An exposed β-strand edge poses a particular chemical problem. Its backbone offers hydrogen bonds, but water can satisfy those too, so a binder must pair with the strand while also accommodating the greasy and charged side chains around it. The target here, the bacterial UPF0102 protein ENO80_12535, presented such a strand beside a helix, and the binder was a 94-residue miniprotein. Every structure and every verdict on binding below came from computation, with nothing measured.

Target sequence: MDNRETARAGEQIAAQYLRQKGCTVLQRNWRCPYGEVDIIAQEGDTILFVEVKARHNVEYAMPREAVDERKQARLRQCAEVYLSLFCPDSPCRFDVVEVWWQSGKTYVRWLREAF

Starting binder: DLERMFEETAAALGARSLRIIPARNAMIAEFDDGTRVSAAVRRVRFDGEWFYRIELQVTRPDGTTGEPVAVFIKPADYDAHRDDLAEDIRARLR

Structure prediction before any mutation:
Amino acid sequence: MDNRETARAGEQIAAQYLRQKGCTVLQRNWRCPYGEVDIIAQEGDTILFVEVKARHNVEYAMPREAVDERKQARLRQCAEVYLSLFCPDSPCRFDVVEVWWQSGKTYVRWLREAF
Amino acid sequence: DLERMFEETAAALGARSLRIIPARNAMIAEFDDGTRVSAAVRRVRFDGEWFYRIELQVTRPDGTTGEPVAVFIKPADYDAHRDDLAEDIRARLR
Repeated sequence: MDNRETARAGEQIAAQYLRQKGCTVLQRNWRCPYGEVDIIAQEGDTILFVEVKARHNVEYAMPREAVDERKQARLRQCAEVYLSLFCPDSPCRFDVVEVWWQSGKTYVRWLREAF
Repeated sequence: DLERMFEETAAALGARSLRIIPARNAMIAEFDDGTRVSAAVRRVRFDGEWFYRIELQVTRPDGTTGEPVAVFIKPADYDAHRDDLAEDIRARLR
């Protein structure tokens, strides 16, 4: 499985998981001049800007890797654009959803307010 | 049977005690060092098929609780994955 297939599968799983947890998925792979947001979702009145990290063939545990500072800055710029267009005055949050496959099983971890 | 599944998993993990919460399809396993593992099971549709979604949360002896981890297992495959799942959970306890 190449990296694009892994990323696509991980995003689909993350979106389904967020829905199971009571979120509404508003957008997937939303693009703006500053970059792309993997998932935009809503939990209550809060707009979530979600980065999905997906990894196959994990032997031990999914390493917890921070979103780097340049990616964080781009995501914040994308959020400003999205909110100004569609949800002015809505509170927002930046989350990470980790998806990995280990020992033939699928795992998901949702990191709220990751940055 | 979900209770049997909880009991088998707790035994494989070496838990000191097990509390089952049937109203929530959940269990809490406690270990000798005070670590607790809670597991809550739901049946969900995932990629067009039915799965058990097992949400695991570890509480350390100092009371800190990690983020929950969801594991998706087909009901028909549980027995084949039971020991592997116990090992995966055991690694997270460290």

In the starting model, the binder's fifth strand ran along the target's, with backbone hydrogen bonds from binder Ala70 to target Val108 and from binder Phe72 to target Thr106. The binder's third and fourth strands met the target helix around Tyr17, and its second helix reached target Lys105 and Tyr107. Each variant was compared with the incumbent, the best design up to that point. All mutations were in the binder.

## Variant 1: The first helix and a loop

With L2R + P75M + D77P, the modelled interface improved. Position 2, in the first helix, and positions 75 and 77, in a loop, had no steady contact with the target before or after. Elsewhere, binder His81 stopped packing against target Lys105. These contacts did not explain the gain, and no single mutation could be credited. All three were carried forward in the new incumbent.

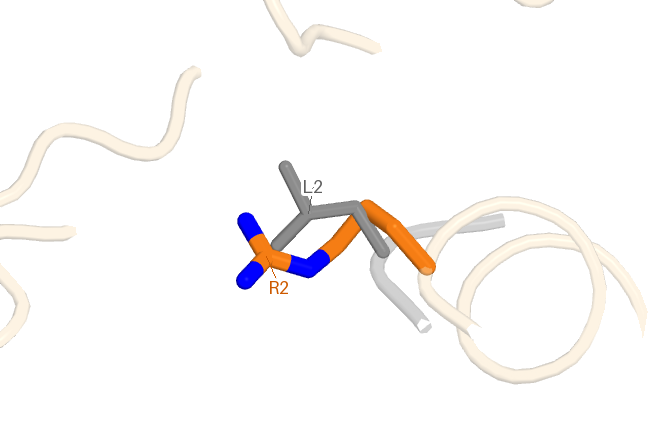
L2R, with no target residue near enough to draw; close-ups show old side chains in gray, new ones in orange and target residues in blue. Only one of the repeated predictions is pictured each time, with dashes for its possible hydrogen bonds; some don't hold up in repeat predictions, and the text doesn't count them.

## Variant 2: Two phenylalanines and an aspartate

F46A + F72L + D88T was predicted to be very harmful, and the binder no longer had a reliable placement. Its Phe46 had packed against the target helix at Gln12, Ile13 and Gln16, while Phe72 lay against Tyr17, Thr106 and Val108. Binder Asp88 had formed a salt bridge to target Lys105 and a hydrogen bond to Tyr107. Losing two rings and a charge plausibly loosened several parts of the interface at once. The incumbent stayed.

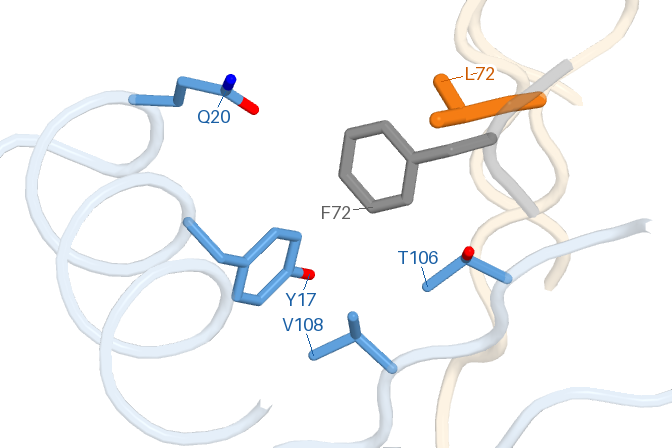
F72L laid onto the incumbent's pose, with target Tyr17, Gln20, Thr106 and Val108.

## Variant 3: Arg53 and Glu67

F46H + R53S + E67F + P68Q gave a far weaker predicted binder, with no trustworthy docking, and was dropped. In the fourth strand, binder Arg53 had packed against target Tyr17 and hydrogen-bonded to Gln20, a reach serine lacks. Loop residue Glu67 had paired with target Arg64, a salt bridge phenylalanine cannot make. Histidine also made position 46 more polar, whereas Pro68 had only grazed the target. Any of these changes could have contributed.

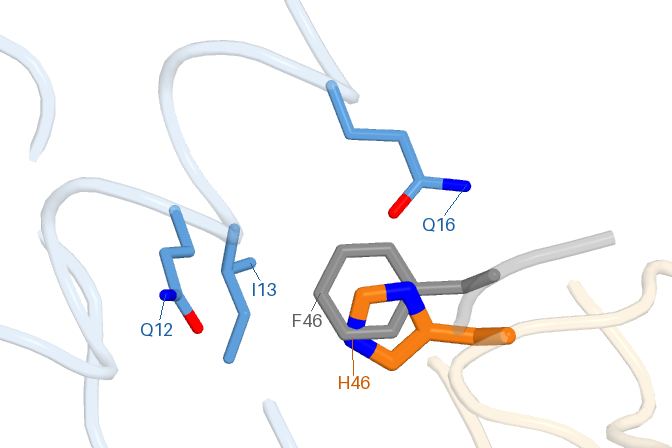
F46H with target Gln12, Ile13 and Gln16.

## Variant 4: Charges and a valine

The modelled interface deteriorated sharply with R45H + E67A + V71T + D84A, leaving the binding mode uncertain. Alanine removed the charge that binder Glu67 had offered target Arg64, along with most of the side chain that lay against Arg109 and Leu111. Threonine put a hydroxyl where binder Val71 had packed on target Lys105 and Tyr107. These seemed likelier causes than the other two, since Arg45 bonded to target Gln16 through its backbone and Asp84 merely brushed Lys105. None was kept.

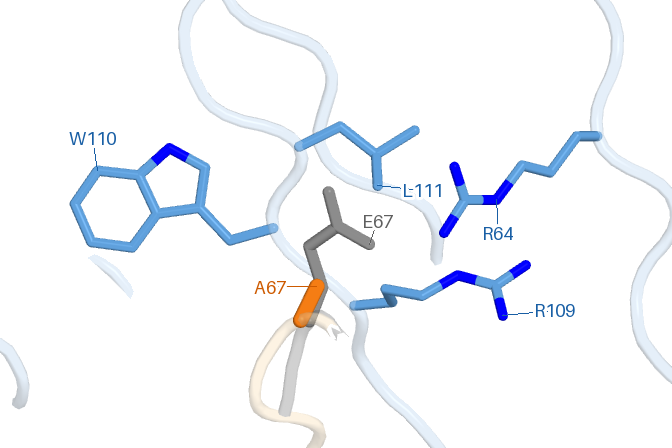
E67A placed on the incumbent's pose, with target Arg64, Arg109, Trp110 and Leu111.

## Variant 5: Along the pairing strand

V71T + F72W + I73V + R92Q was expected to bind much more weakly, and no convincing complex emerged. Binder Val71 and Ile73 had both touched target Lys105, with Phe72 between them pointing toward Tyr17 and Val108. Tryptophan kept an aromatic ring but may have been too bulky there, while its neighbours became more polar or smaller. Binder Arg92 had no steady contact to lose. The incumbent held.

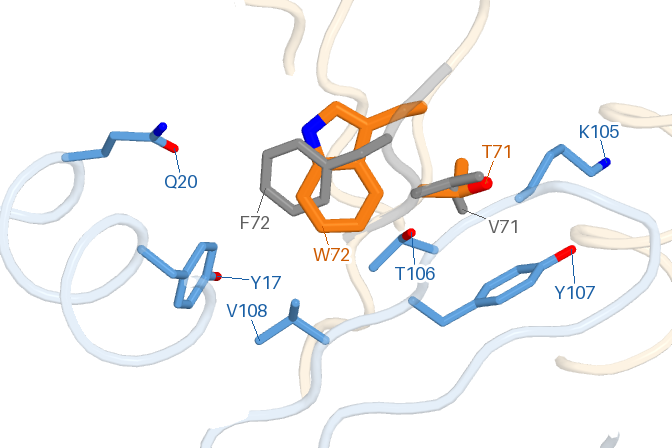
F72W and V71T overlaid on the incumbent's pose, with target Tyr17, Lys105, Tyr107 and Val108.

## Variant 6: Around the target's Tyr17

For V44I + E55A + F72M + D88S, the prediction was a steep decline and no settled position on the target. Binder Glu55 had hydrogen-bonded to target Tyr17 and formed a salt bridge with Lys21, and alanine can do neither. Methionine replaced the flat ring on the same tyrosine with a flexible chain, and Ser88 gave up the charge facing target Lys105. Those losses probably mattered more than enlarging Val44, which had rested on target Gln20. The variant was discarded.

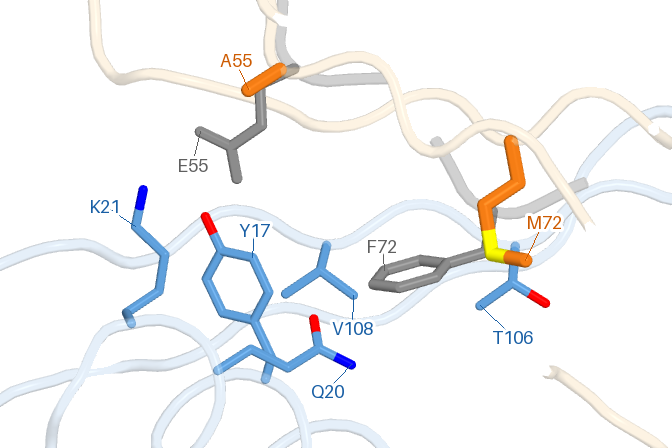
F72M and E55A on the incumbent's pose, with target Tyr17, Gln20, Lys21 and Val108.

## Variant 7: Valines to leucines

D47S + V69L + V71L + D84S was predicted to do severe harm, leaving the binder's placement in doubt. Its Val69 had packed against target Trp100 and Tyr107, and Val71 against Lys105 and Tyr107. Leucine is also hydrophobic, but it is longer and lacks the β-branching that favours a strand, so shape may have been the trouble. However, binder Asp47's hydrogen bond to target Gln12 and Asp84's charge near Lys105 were at stake too. Nothing was carried forward.

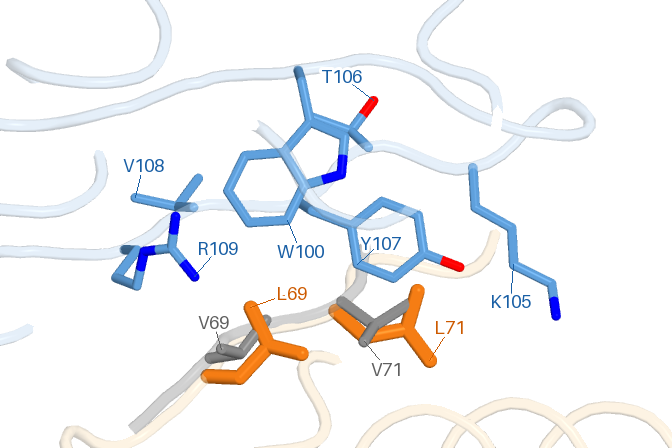
V69L and V71L with target Trp100, Lys105, Tyr107 and Arg109.

## Variant 8: Glutamate at position 72

P68Q + V71L + F72E + R92D made the modelled interface far worse, and the docking became unreliable. Glutamate put a charge where binder Phe72 had covered target Tyr17 and Val108. Burying a carboxylate against such surfaces is costly, which made it a natural suspect, although Val71 changed as well. Binder Pro68 and Arg92 had made little or no contact. The incumbent remained.

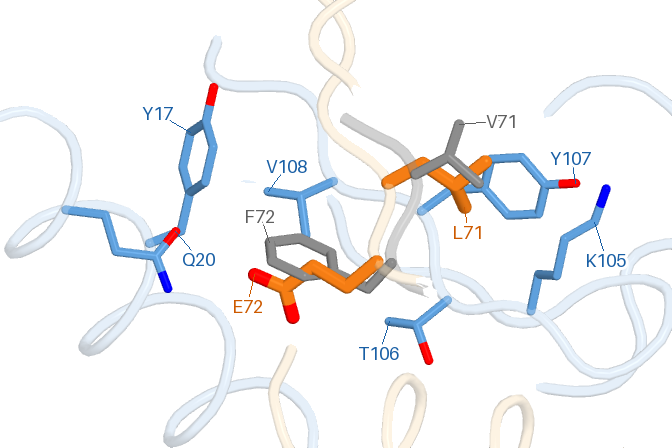
F72E and V71L superimposed on the incumbent's pose, with target Tyr17, Lys105, Tyr107 and Val108.

## Variant 9: The third strand and beyond

A much weaker binder was predicted for R45Y + F46N + E67L + V71L, with no dependable arrangement of the two proteins. Asparagine offered a small polar amide where binder Phe46 had covered target Ile13. Leu67 might have preserved packing on target Leu111, but could not pair with Arg64. With Val71 also replaced, the cause could not be narrowed down, though Tyr45 could in principle have kept the backbone bond to target Gln16. The variant was set aside.

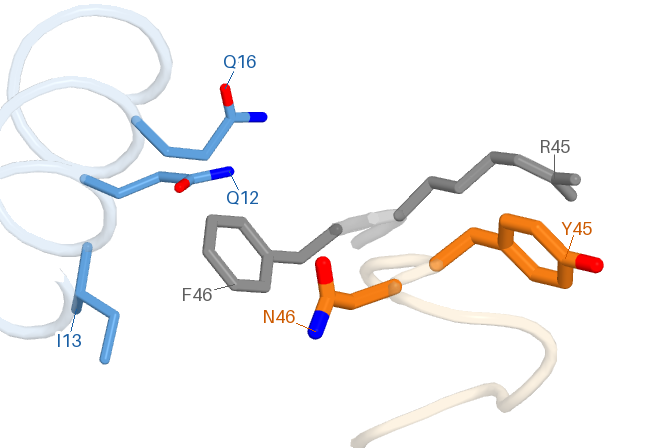
F46N and R45Y laid onto the incumbent's pose, with target Gln12, Ile13 and Gln16.

## Variant 10: Adjacent glutamates

V71E + F72E + D88W caused a large deterioration in the model, which yielded no credible complex. Carboxylates replaced the binder's hydrophobic contacts on both faces of the pairing strand, one toward target Tyr107 and the other toward Tyr17 and Val108. Meanwhile, Trp88 removed an acid that had been well partnered by target Lys105. Charge had apparently moved from a suitable site to unsuitable ones, and the incumbent stood.

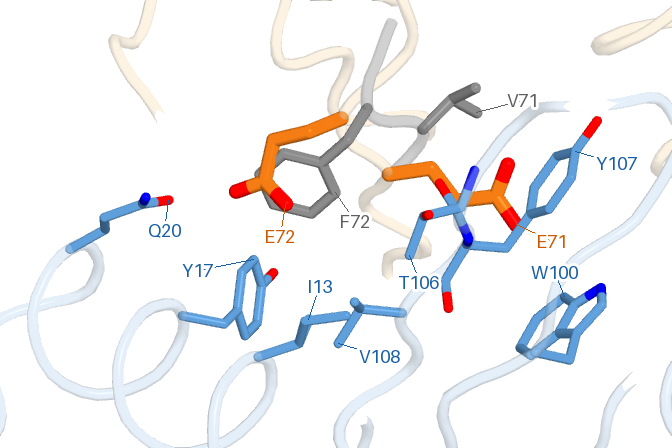
F72E and V71E on the incumbent's pose, with target Tyr17, Trp100, Tyr107 and Val108.

## Variant 11: Histidine at position 53

D47Q + R53H + V71L was predicted to be strongly harmful, and where the binder sat became unclear. Its Arg53 had been close to target Lys21, a like charge, so a mostly neutral histidine might have eased repulsion. Any such benefit was presumably outweighed by a shorter reach toward target Tyr17 and Gln20, by leucine at 71, or by disturbing Asp47's bond to target Gln12. These mutations were not kept.

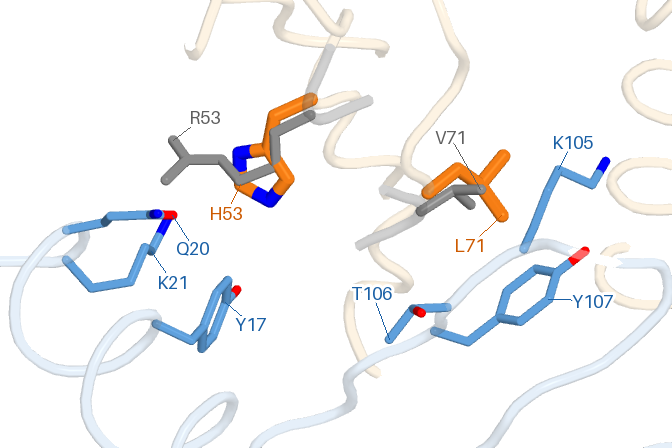
R53H and V71L overlaid on the incumbent's pose, with target Tyr17, Gln20, Lys21 and Tyr107.

## Variant 12: A charge reversal

With F46L + E55K + P68I, predicted binding fell drastically and no firm docking survived. Lysine at 55 replaced the binder's salt bridge to target Lys21 with a likely repulsion, in a region already holding binder Arg53. Leu46 offered target Ile13 and Gln16 less surface than the ring had, and Ile68 changed a loop residue that hardly met the target. The reversal was a plausible cause, though it was not tested alone. The incumbent was retained.

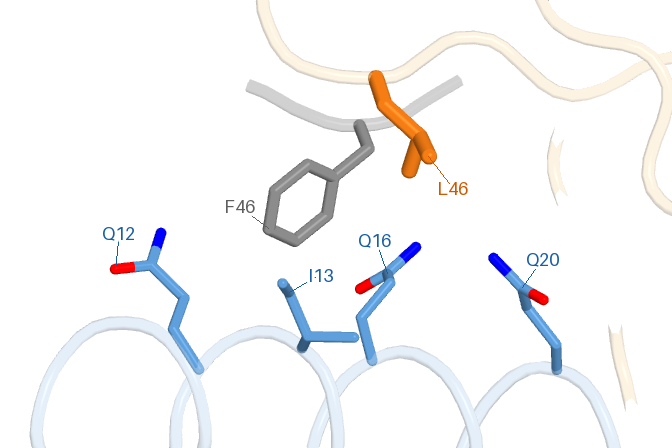
F46L placed on the incumbent's pose, with target Gln12, Ile13, Gln16 and Gln20.

## Variant 13: Exchanging polar side chains

The modelled interface deteriorated badly under D47A + R53L + E67P + F72M, with no reliable binding mode. Nonpolar replacements removed the binder groups that had bonded to target Gln12, Gln20 and Arg64, and Met72 took the ring away from target Tyr17. Greasier side chains were probably poor substitutes for those specific partnerships. This variant was also dropped.

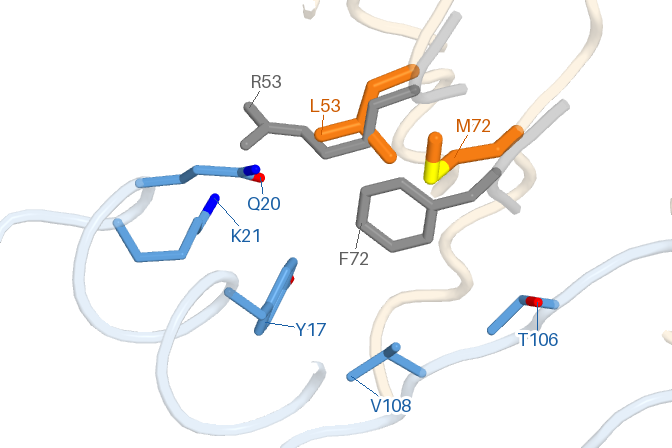
F72M and R53L on the incumbent's pose, with target Tyr17, Gln20, Lys21 and Val108.

## Variant 14: The tail and periphery

E49A + A76G + R92L + R94Q was predicted to be helpful. None of these positions had been in steady contact with the target, and afterwards only Gln94 brushed target Tyr60. Elsewhere, binder Asp84 gained a salt bridge to target Lys105, while Arg53 stopped packing on Gln20 but kept its hydrogen bond. The new bridge may have helped, as may shedding positive charge near target Arg109, but no mutation's share could be isolated. All four joined the incumbent.

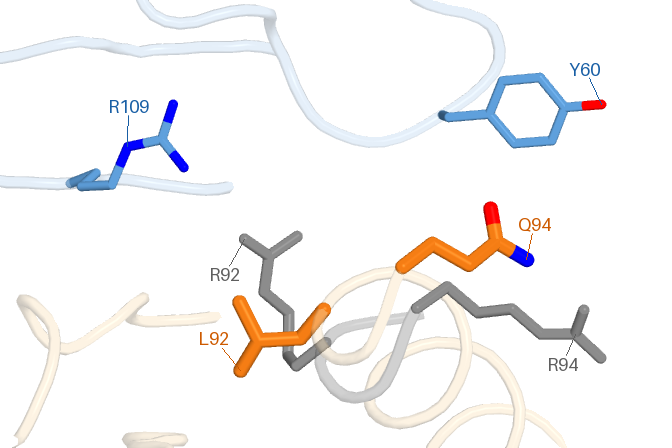
R92L and R94Q with target Tyr60 and Arg109.

## Variant 15: Proline at position 71

Against the new incumbent, D32A + V71P + A91E was expected to be a far weaker binder, and it could not be placed reliably. Only Val71 had been in steady contact, packing on target Lys105 and Tyr107. Proline lacks a backbone NH and distorts strands, and here it fell between binder Ala70 and Phe72, which paired with the target's backbone. That made it the leading suspect, although the other mutations might have affected the fold. None was retained.

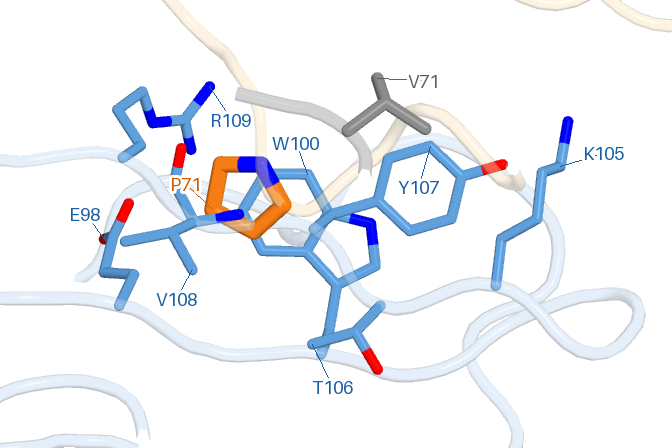
V71P laid onto the incumbent's pose, with target Trp100, Lys105, Tyr107 and Val108.

## Variant 16: Similar chemistry, different shapes

F46M + F72L + D88E was predicted to be highly damaging, with no well-defined complex. Positions 46 and 72 stayed hydrophobic but lost the rings that had met target Ile13 and Tyr17, respectively. Glu88 kept the charge facing target Lys105 but lengthened a side chain that had also bonded to Tyr107. This suggested that at least one of these sites needed a particular shape as well as the appropriate chemistry. The incumbent was unchanged.

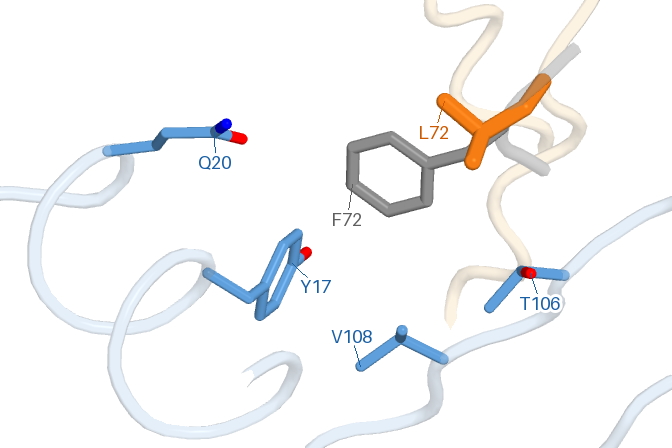
F72L overlaid on the incumbent's pose, with target Tyr17, Gln20, Thr106 and Val108.

## What this target wants

Variant 14 was the best design overall, carrying L2R + E49A + P75M + A76G + D77P + R92L + R94Q. Its modelled interface was confidently placed and far better than the starting one.

Final binder: DRERMFEETAAALGARSLRIIPARNAMIAEFDDGTRVSAAVRRVRFDGAWFYRIELQVTRPDGTTGEPVAVFIKMGPYDAHRDDLAEDIRALLQ

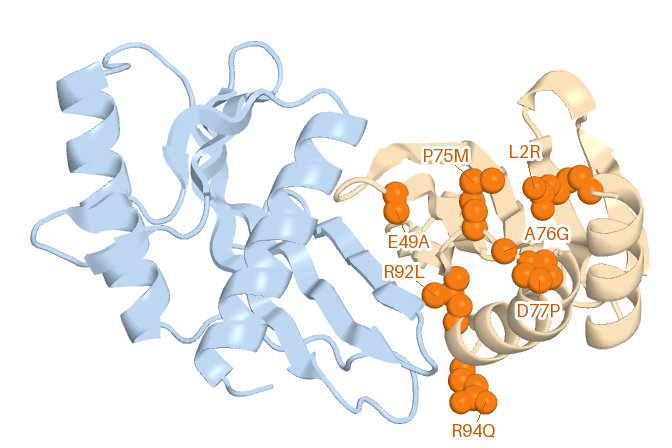
The final complex, with the target in pale blue, the binder in pale orange and side chains that differ from the start as orange spheres.

Mutations always came in groups, so the needs of individual positions were inferred. The predictions favored an intact binder strand pairing with target Thr106 and Val108 through Phe72 and Ala70. Along it, they favored compact, β-branched hydrophobes at 69, 71 and 73 against target Trp100, Tyr107 and Lys105. Phenylalanine was preferred both at 72, against target Tyr17 and Val108, and at 46, against Ile13 and Gln16.

Around that core, they favored binder acids matched to target bases: Glu55 to Lys21, Glu67 to Arg64, and Asp84 and Asp88 to Lys105. Binder Arg53 supplied the long polar reach to target Tyr17 and Gln20, with Val44 also resting on Gln20.

The predictions argued against charge or proline in the pairing strand, removing the partnered acids, and assuming that one hydrophobic side chain could stand in for another. Both predicted gains came from changes outside the steady contacts, so the approach they favored was to preserve this interface and vary its surroundings.